Nanobody mutations at the interface with a TrpR-like protein

A leucine near the end of a helix lies at the centre of the binding site on the target, a TrpR-like protein (YerC/YecD) from Clostridia. All three binding loops of a 118-residue nanobody meet around it. Every structure and outcome described here is a computed prediction, and none comes from an experiment.

Target sequence, possibly one domain of the protein: MTKERFPDSAMRTLFAAILALETEAECQAFFTDLCTMSELKSLSQRLMVAALLRQQRTYGEITEATGVSAATISRVSRAMNYGEEGYQLILDRLVGCEVEKDAEIK

Starting nanobody: QVQLQESGGGLVQAGGSLRLSCAASGTTSSIFNMGWYRQAPGKERELVAGIWNFGAPFYADSVKSRFTISRDNAKNTVYLQMNSLKPEDTAVYYCAAVSSEYRLTTYWGQGTQVTVSS

The predicted pose of the binder on its target:
Amino acid sequence: MTKERFPDSAMRTLFAAILALETEAECQAFFTDLCTMSELKSLSQRLMVAALLRQQRTYGEITEATGVSAATISRVSRAMNYGEEGYQLILDRLVGCEVEKDAEIK
Amino acid sequence: QVQLQESGGGLVQAGGSLRLSCAASGTTSSIFNMGWYRQAPGKERELVAGIWNFGAPFYADSVKSRFTISRDNAKNTVYLQMNSLKPEDTAVYYCAAVSSEYRLTTYWGQGTQVTVSS
């Protein structure tokens, strides 16, 4: 059986580059070079939408607060409900609340 | 570096109210959320409420309808209005500010005691 390889070497290089960033100034420099301004705005809007959805804001409230389309909100919602839990992971870290459970071996 | 100054704790009867304040000073331009955690004796520190730099609040489920967080951007100060207090709200309340100036760093206040008697 052959499985498709994910992430590929180029994707892993991108992840390593992101992990190498240490300051907000470095993030701004790298993402400004890497992205168009439209792309960077779209990425930041999706994260803001995820934060608002986690606080159970309605689509109407989110649209009013952010100006993003219902299609964008729906895409973020699907990722939060059916994706890899990446939004939840990062939003928890951004609020400074990381709780490691001690697992008892049973 | 960020310094946090808390005030407003104390002793109150069940059903009462308190308002906590936390003022941030130092390198505050990179703070992207501020809020409150609490720790009761023998328990882990837990999130109570916070507010993102873009203005959206977030709450622990246990306090959502009773507590309100707000922010005065001009003063870099957050306030926690605590209504309908219960004995289980008794804890040390810590102000926290999360900064991205150099990697993700959380700054903590010294804590203020809130005691709710029945």

Residues are numbered sequentially along each chain, not by an antibody scheme. Mutations are always in the binder.

The central leucine is target L94. Binder F32 (CDR1) and L104 (CDR3) rest against it, and N33 hydrogen-bonds to its backbone. In CDR2, W52, F54 and F58 cover a largely nonpolar surface formed by target M48, A51, L52, Q55, L91, L94 and V95. Framework Y37 bonds to the backbone of target V95, while CDR3 runs along target E22, T23 and E24. Each design is compared with the baseline, the best design up to that point, which is initially the starting nanobody.

(1) E101Y and T106S, both in CDR3, are predicted to be strongly damaging. In the baseline, E101 only grazes target E22, T23 and E24, and T106 grazes target G96. The variant has no reliable pose, and such faint original contacts do not explain the loss.

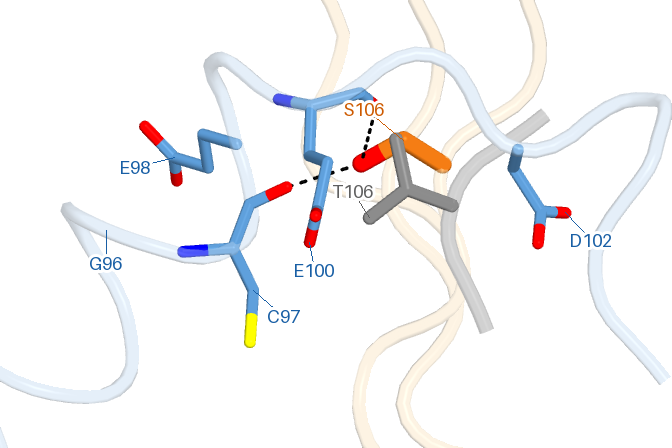
T106S near target G96, C97 and E98, with the old side chain in gray, the new one in orange and target residues in blue. Throughout, dashed lines are the polar contacts of just the one model drawn; some don't hold up in repeat predictions, and the text doesn't count them.

(2) With Y102K and L104F in CDR3, predicted affinity is lower. Y102 lies against target T23, whereas the lysine only brushes target E22 and forms no salt bridge despite its opposite charge. L104 contacts target R93 and L94, but the bulkier phenylalanine keeps only L94. Either loss of packing could be responsible.

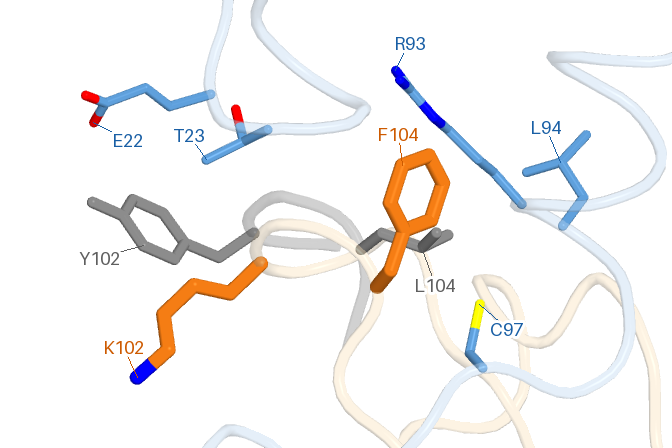
L104F and Y102K with target E22, T23, R93 and L94.

(3) P57A in CDR2 and R103K in CDR3 are predicted to be tolerated, with essentially no change. Proline and alanine both make only marginal contact with target Q55 and R57. K103 preserves the arginine's packing and backbone pairing with target E22 and adds a hydrogen bond to the backbone of target L21, without net benefit. The baseline is unchanged.

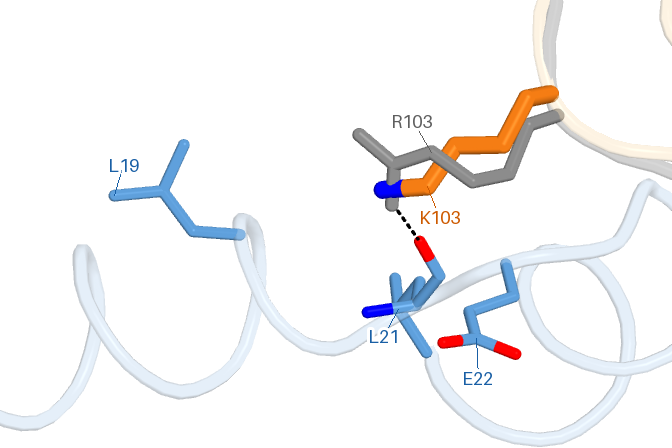
R103K with target L19, L21 and E22.

(4) For F58Y in CDR2 and S100K in CDR3, the predicted effect is strongly negative. F58 originally lies on target Q55 and V95, and S100 holds target E24 through both a backbone pairing and a second hydrogen bond. No dependable pose emerges for the variant. A long lysine may not fit where serine does, or the tyrosine hydroxyl may be poorly accommodated.

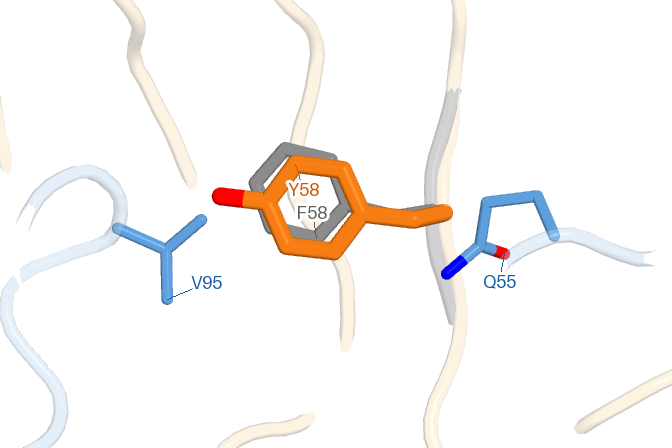
F58Y overlaid on the baseline pose, with target Q55 and V95.

(5) F54I in CDR2 and Y102W in CDR3 give lower predicted affinity. The mutations replace the ring that covers target M48 and L52 with a branched aliphatic group and enlarge the ring beside target T23. Both side chains remain hydrophobic, so shape may matter, but the pose is too uncertain to show the new contacts.

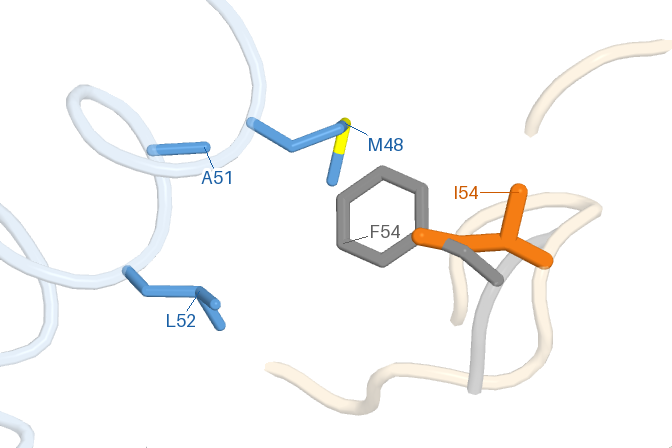
F54I with target M48, A51 and L52.

(6) R103K and T106S, both in CDR3, are predicted to be advantageous. K103 contacts target E22 as the arginine does, and the slight contact at position 106 moves from target G96 to C97. The gains appear in the framework, where binder R45 forms a salt bridge with target E98 and binder W108 settles against the same residue. Since R103K brings no benefit in design 3, the smaller serine may help, although neither mutation is tested alone. This design becomes the baseline.

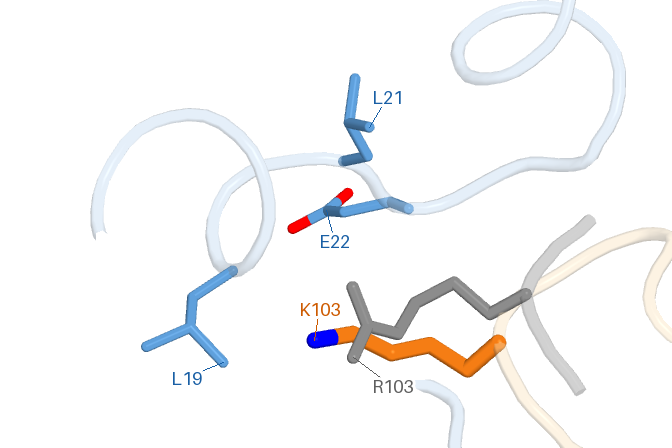
R103K beside target L19, L21 and E22.

(7) With F54M in CDR2 and E101Y in CDR3, predicted affinity is much lower. The flexible methionine fails to maintain the phenylalanine's contact with target M48. Y101 gains a backbone pairing with target E24, but binder Y102 moves from target E22 to T23, K103 stops packing against E22, and the R45 salt bridge disappears. Loss of the ring at position 54 is one plausible cause.

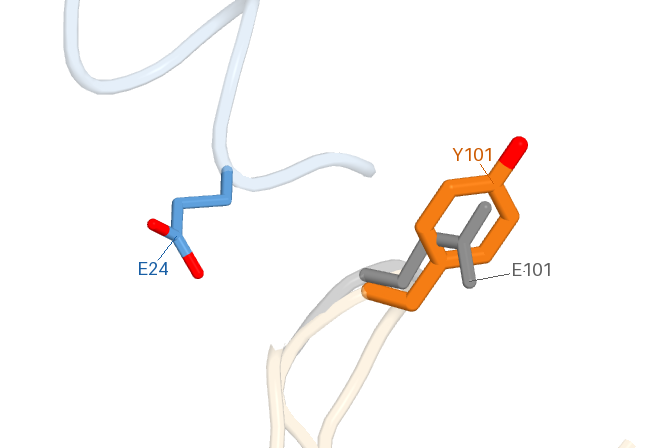
E101Y with target E24.

(8) The predicted effect of V98R and Y102H, both in CDR3, is positive. V98 scarcely reaches target L94, whereas the longer arginine hydrogen-bonds to the backbone of target V95. Carbonyls near a helix end are often free to accept such bonds, which may explain the fit. H102 rests on target T23 in place of the tyrosine's contact with E22. Binder S30 also gains a hydrogen bond to target E24, while the R45 salt bridge is lost. Both mutations enter the baseline.

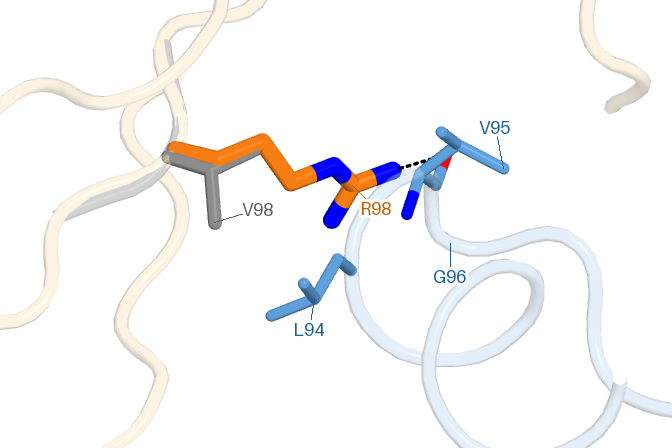
V98R with target L94, V95 and G96.

(9) N33V in CDR1 and R98V in CDR3 are predicted to be severely damaging. Valine side chains cannot hydrogen-bond, so the links from N33 to the backbone of target L94 and from R98 to that of V95 both vanish. V98 instead lies against target C97. Binder Y59 also loses a backbone bond to target Q55. A new bond from K103 to target L21 evidently does not compensate.

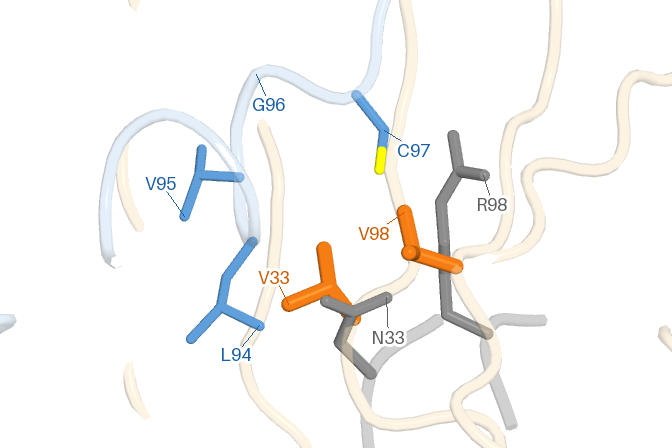
R98V and N33V with target L94, V95, G96 and C97.

(10) F54L in CDR2 and S100T in CDR3 have a large negative predicted effect. Leucine still contacts target M48, and threonine keeps both hydrogen bonds to target E24 while adding packing, so the contacts at the mutated positions do not explain the result. Nearby, however, binder E101 loses its backbone pairing with E24 and H102 leaves target T23. The added methyl group may disturb the CDR3 loop.

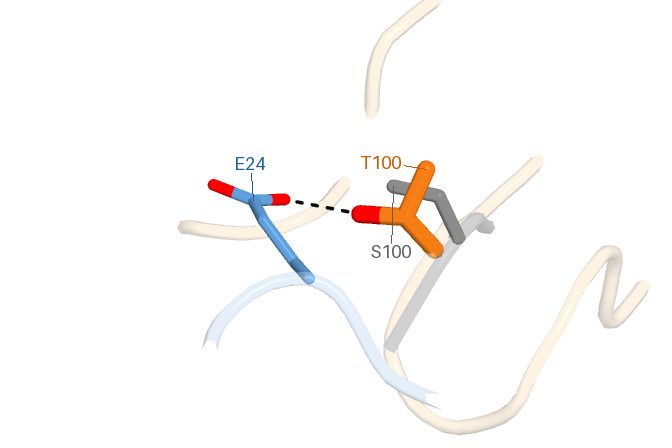
S100T with target E24.

(11) With S30N in CDR1 and E101Y in CDR3, predicted affinity is higher. N30 keeps the serine's hydrogen bond to target E24 and also packs against it. Y101 retains the backbone pairing with E24, and binder K103 gains a bond to the backbone of target L21. Removing a negative charge beside two target glutamates could help, but E101Y also appears in the unfavorable designs 1 and 7, so any benefit depends on its context. Both mutations are carried forward.

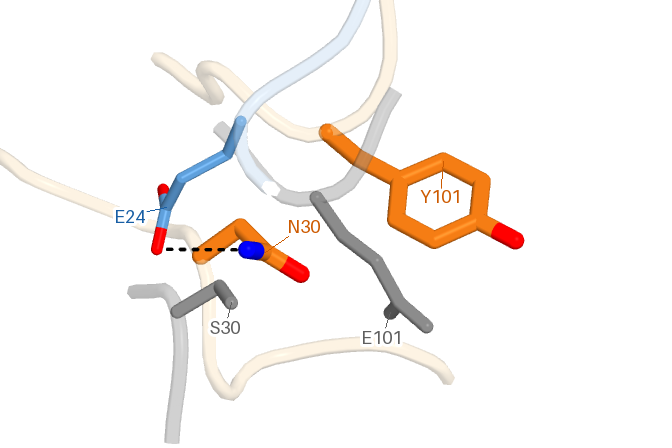
E101Y and S30N with target E24.

(12) N30Q and N33D, both in CDR1, are predicted to be highly damaging. Glutamine, one methylene longer than asparagine, still lies against target E24 but no longer hydrogen-bonds to it. D33 loses the bond to the backbone of target L94 and only skims L94 and V95. Aspartate matches asparagine in size but lacks its amide donor, suggesting that position 33 must donate a hydrogen bond, as design 9 also implies.

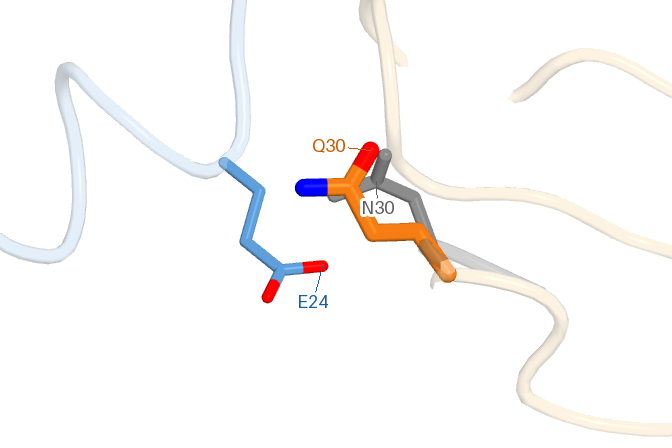
N30Q with target E24.

(13) For N30G in CDR1 and L104F in CDR3, predicted affinity is far lower. With no side chain, G30 gives up both the hydrogen bond and the packing at target E24. Position 104 goes from light contact with target R93, L94 and E100 to light contact with L94 alone. Binder Y101 and K103 lose their bonds to target E24 and L21, respectively, suggesting that this whole edge of the interface loosens.

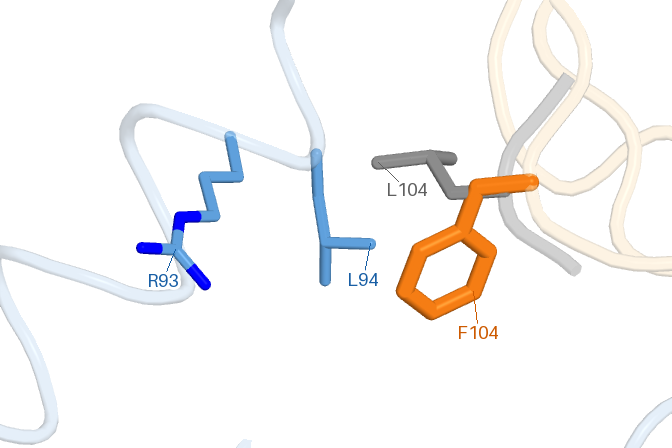
L104F with target R93 and L94.

(14) The predicted effect of S106Y and Y107W, at the end of CDR3, is negative. S106 is at the fringe of target E100 and D102, and Y107 at the fringe of D102. The new Y106 lies against target G96, while W107 has no persistent partner. These small contact changes offer no clear explanation.

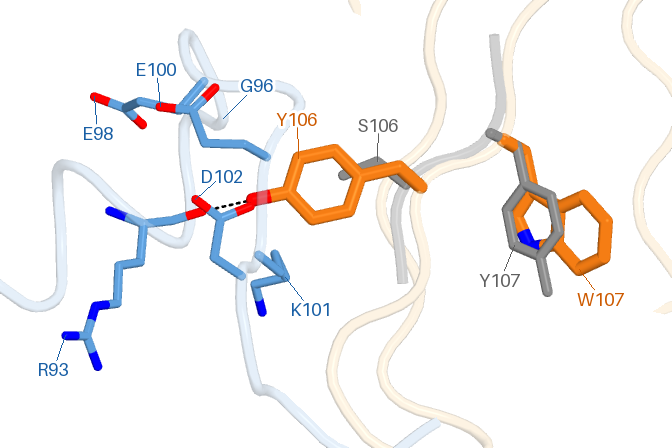
S106Y and Y107W with target G96, E98, E100 and D102.

(15) S106D and Y107W, at the same CDR3 positions, are predicted to be damaging. The faint contacts with target E100 and D102 disappear, and neither new residue engages the target steadily. Aspartate may be repelled by this acidic stretch, but Y107W is shared with design 14 and could account for both results.

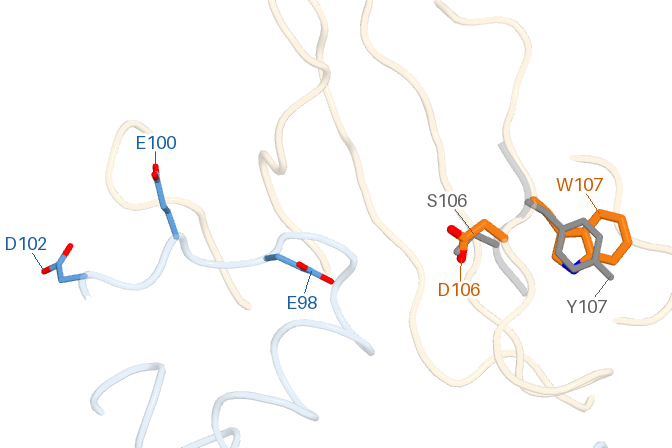
S106D and Y107W with target E98, E100 and D102.

(16) F54L in CDR2 and H102N in CDR3 give much lower predicted affinity. This time L54 does not hold target M48, and N102 only brushes target E22 and T23, where histidine packs against T23. Binder W52 picks up M48 and other contacts appear, but K103 loses its bond to target L21. Every replacement of F54 accompanies a predicted loss, which suggests a preference for the ring, although each comes with a second mutation.

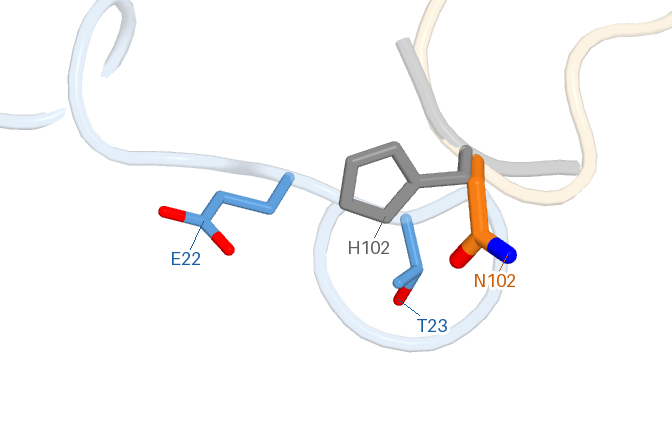
H102N with target E22 and T23.

(17) R98Q and K103N, both in CDR3, are predicted to be strongly damaging. In this baseline R98 bonds to the backbone of target G96, a link the shorter glutamine fails to make. N103 loses the lysine's bond to target L21 and its pairing and packing with E22. Contacts from binder N30 and Y101 to target E24 are also lost. The reach and positive charge of the original residues probably suit these backbone carbonyls and acidic surroundings.

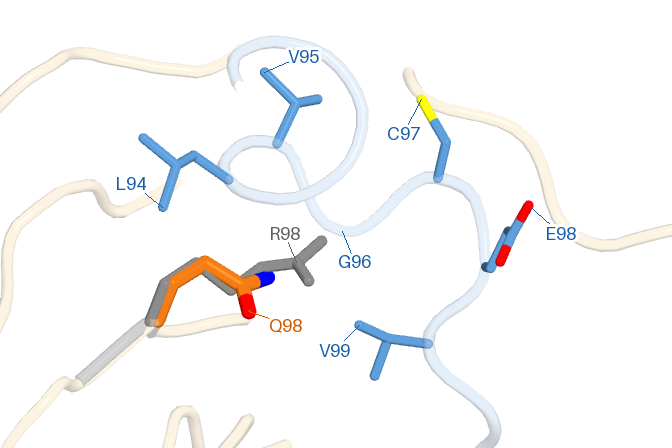
R98Q with target L94, V95, G96 and C97.

(18) With W52Y and P57E in CDR2, predicted affinity is lower. The tryptophan spans target A51, L91, L94 and V95, whereas the smaller tyrosine retains only A51. E57 stays as peripheral as the proline and forms no salt bridge with target R57. A few contacts form elsewhere, including a hydrogen bond from binder H102 to target E22, but reduced coverage of the hydrophobic patch likely outweighs them.

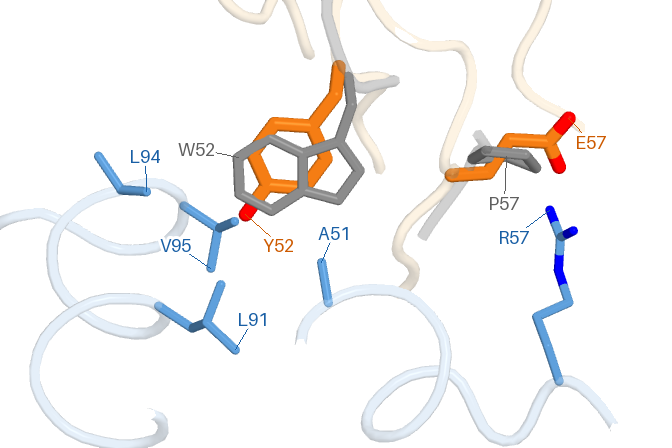
W52Y and P57E with target A51, R57, L91, L94 and V95.

(19) For F58R in CDR2 and Y101R in CDR3, the predicted effect is strongly negative. R58 keeps contact with target Q55 and bonds to the backbone of G96, but it leaves V95 and brings its positive charge close to target R54. R101 preserves the backbone pairing with target E24. The pose shifts, adding CDR2 contacts but breaking the bonds from binder N33, Y59 and K103 to target L94, Q55 and L21, respectively. Repulsion and lost nonpolar packing at position 58 are plausible causes.

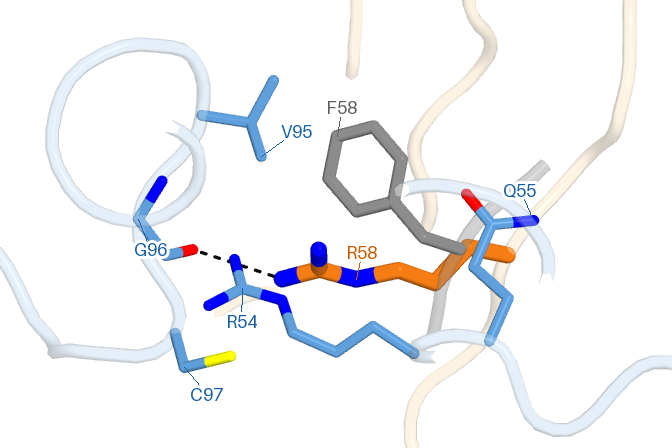
F58R with target R54, Q55, V95 and G96.

The best design overall is design 11, which carries S30N, V98R, E101Y, Y102H, R103K and T106S. Its predicted affinity is much higher than that of the starting nanobody, and its interface is modelled with confidence.

Final nanobody: QVQLQESGGGLVQAGGSLRLSCAASGTTSNIFNMGWYRQAPGKERELVAGIWNFGAPFYADSVKSRFTISRDNAKNTVYLQMNSLKPEDTAVYYCAARSSYHKLTSYWGQGTQVTVSS

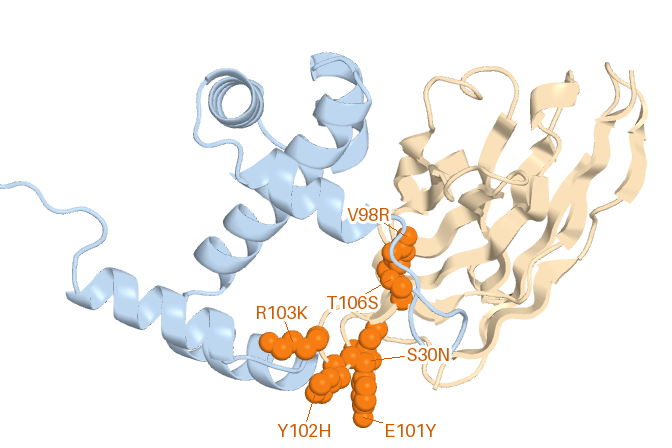
The final complex, with the target in pale blue, the binder in pale orange and side chains that differ from the start as orange spheres.

Because the mutations come in pairs, preferences at single positions remain inferences. On the target's nonpolar surface, the predictions favor an aromatic CDR2: W52 across A51, L91, L94 and V95, F54 on M48, and F58 on Q55 and V95. Along the target backbone from L94 to G96, they favor hydrogen-bond donors of suitable reach, namely binder N33, Y37 and R98, with F32 packing beside them on L94.

At the acidic edge formed by target L21 to E24, the predictions favor small polar side chains at binder positions 30 and 100, specifically asparagine and serine, both bonded to E24. They also favor a compact ring such as H102 against T23 and a long basic residue such as K103 beside E22. Position 101 bonds through its backbone, and tyrosine suits it only in some combinations.

The predictions argue against a smaller ring at binder position 52, aliphatic residues at 54, and positive charge at 58, close to target R54. They also disfavor removing the donors at 30, 33 or 98, adding bulk at 100, 104 or 107, and placing a large or acidic residue at 106.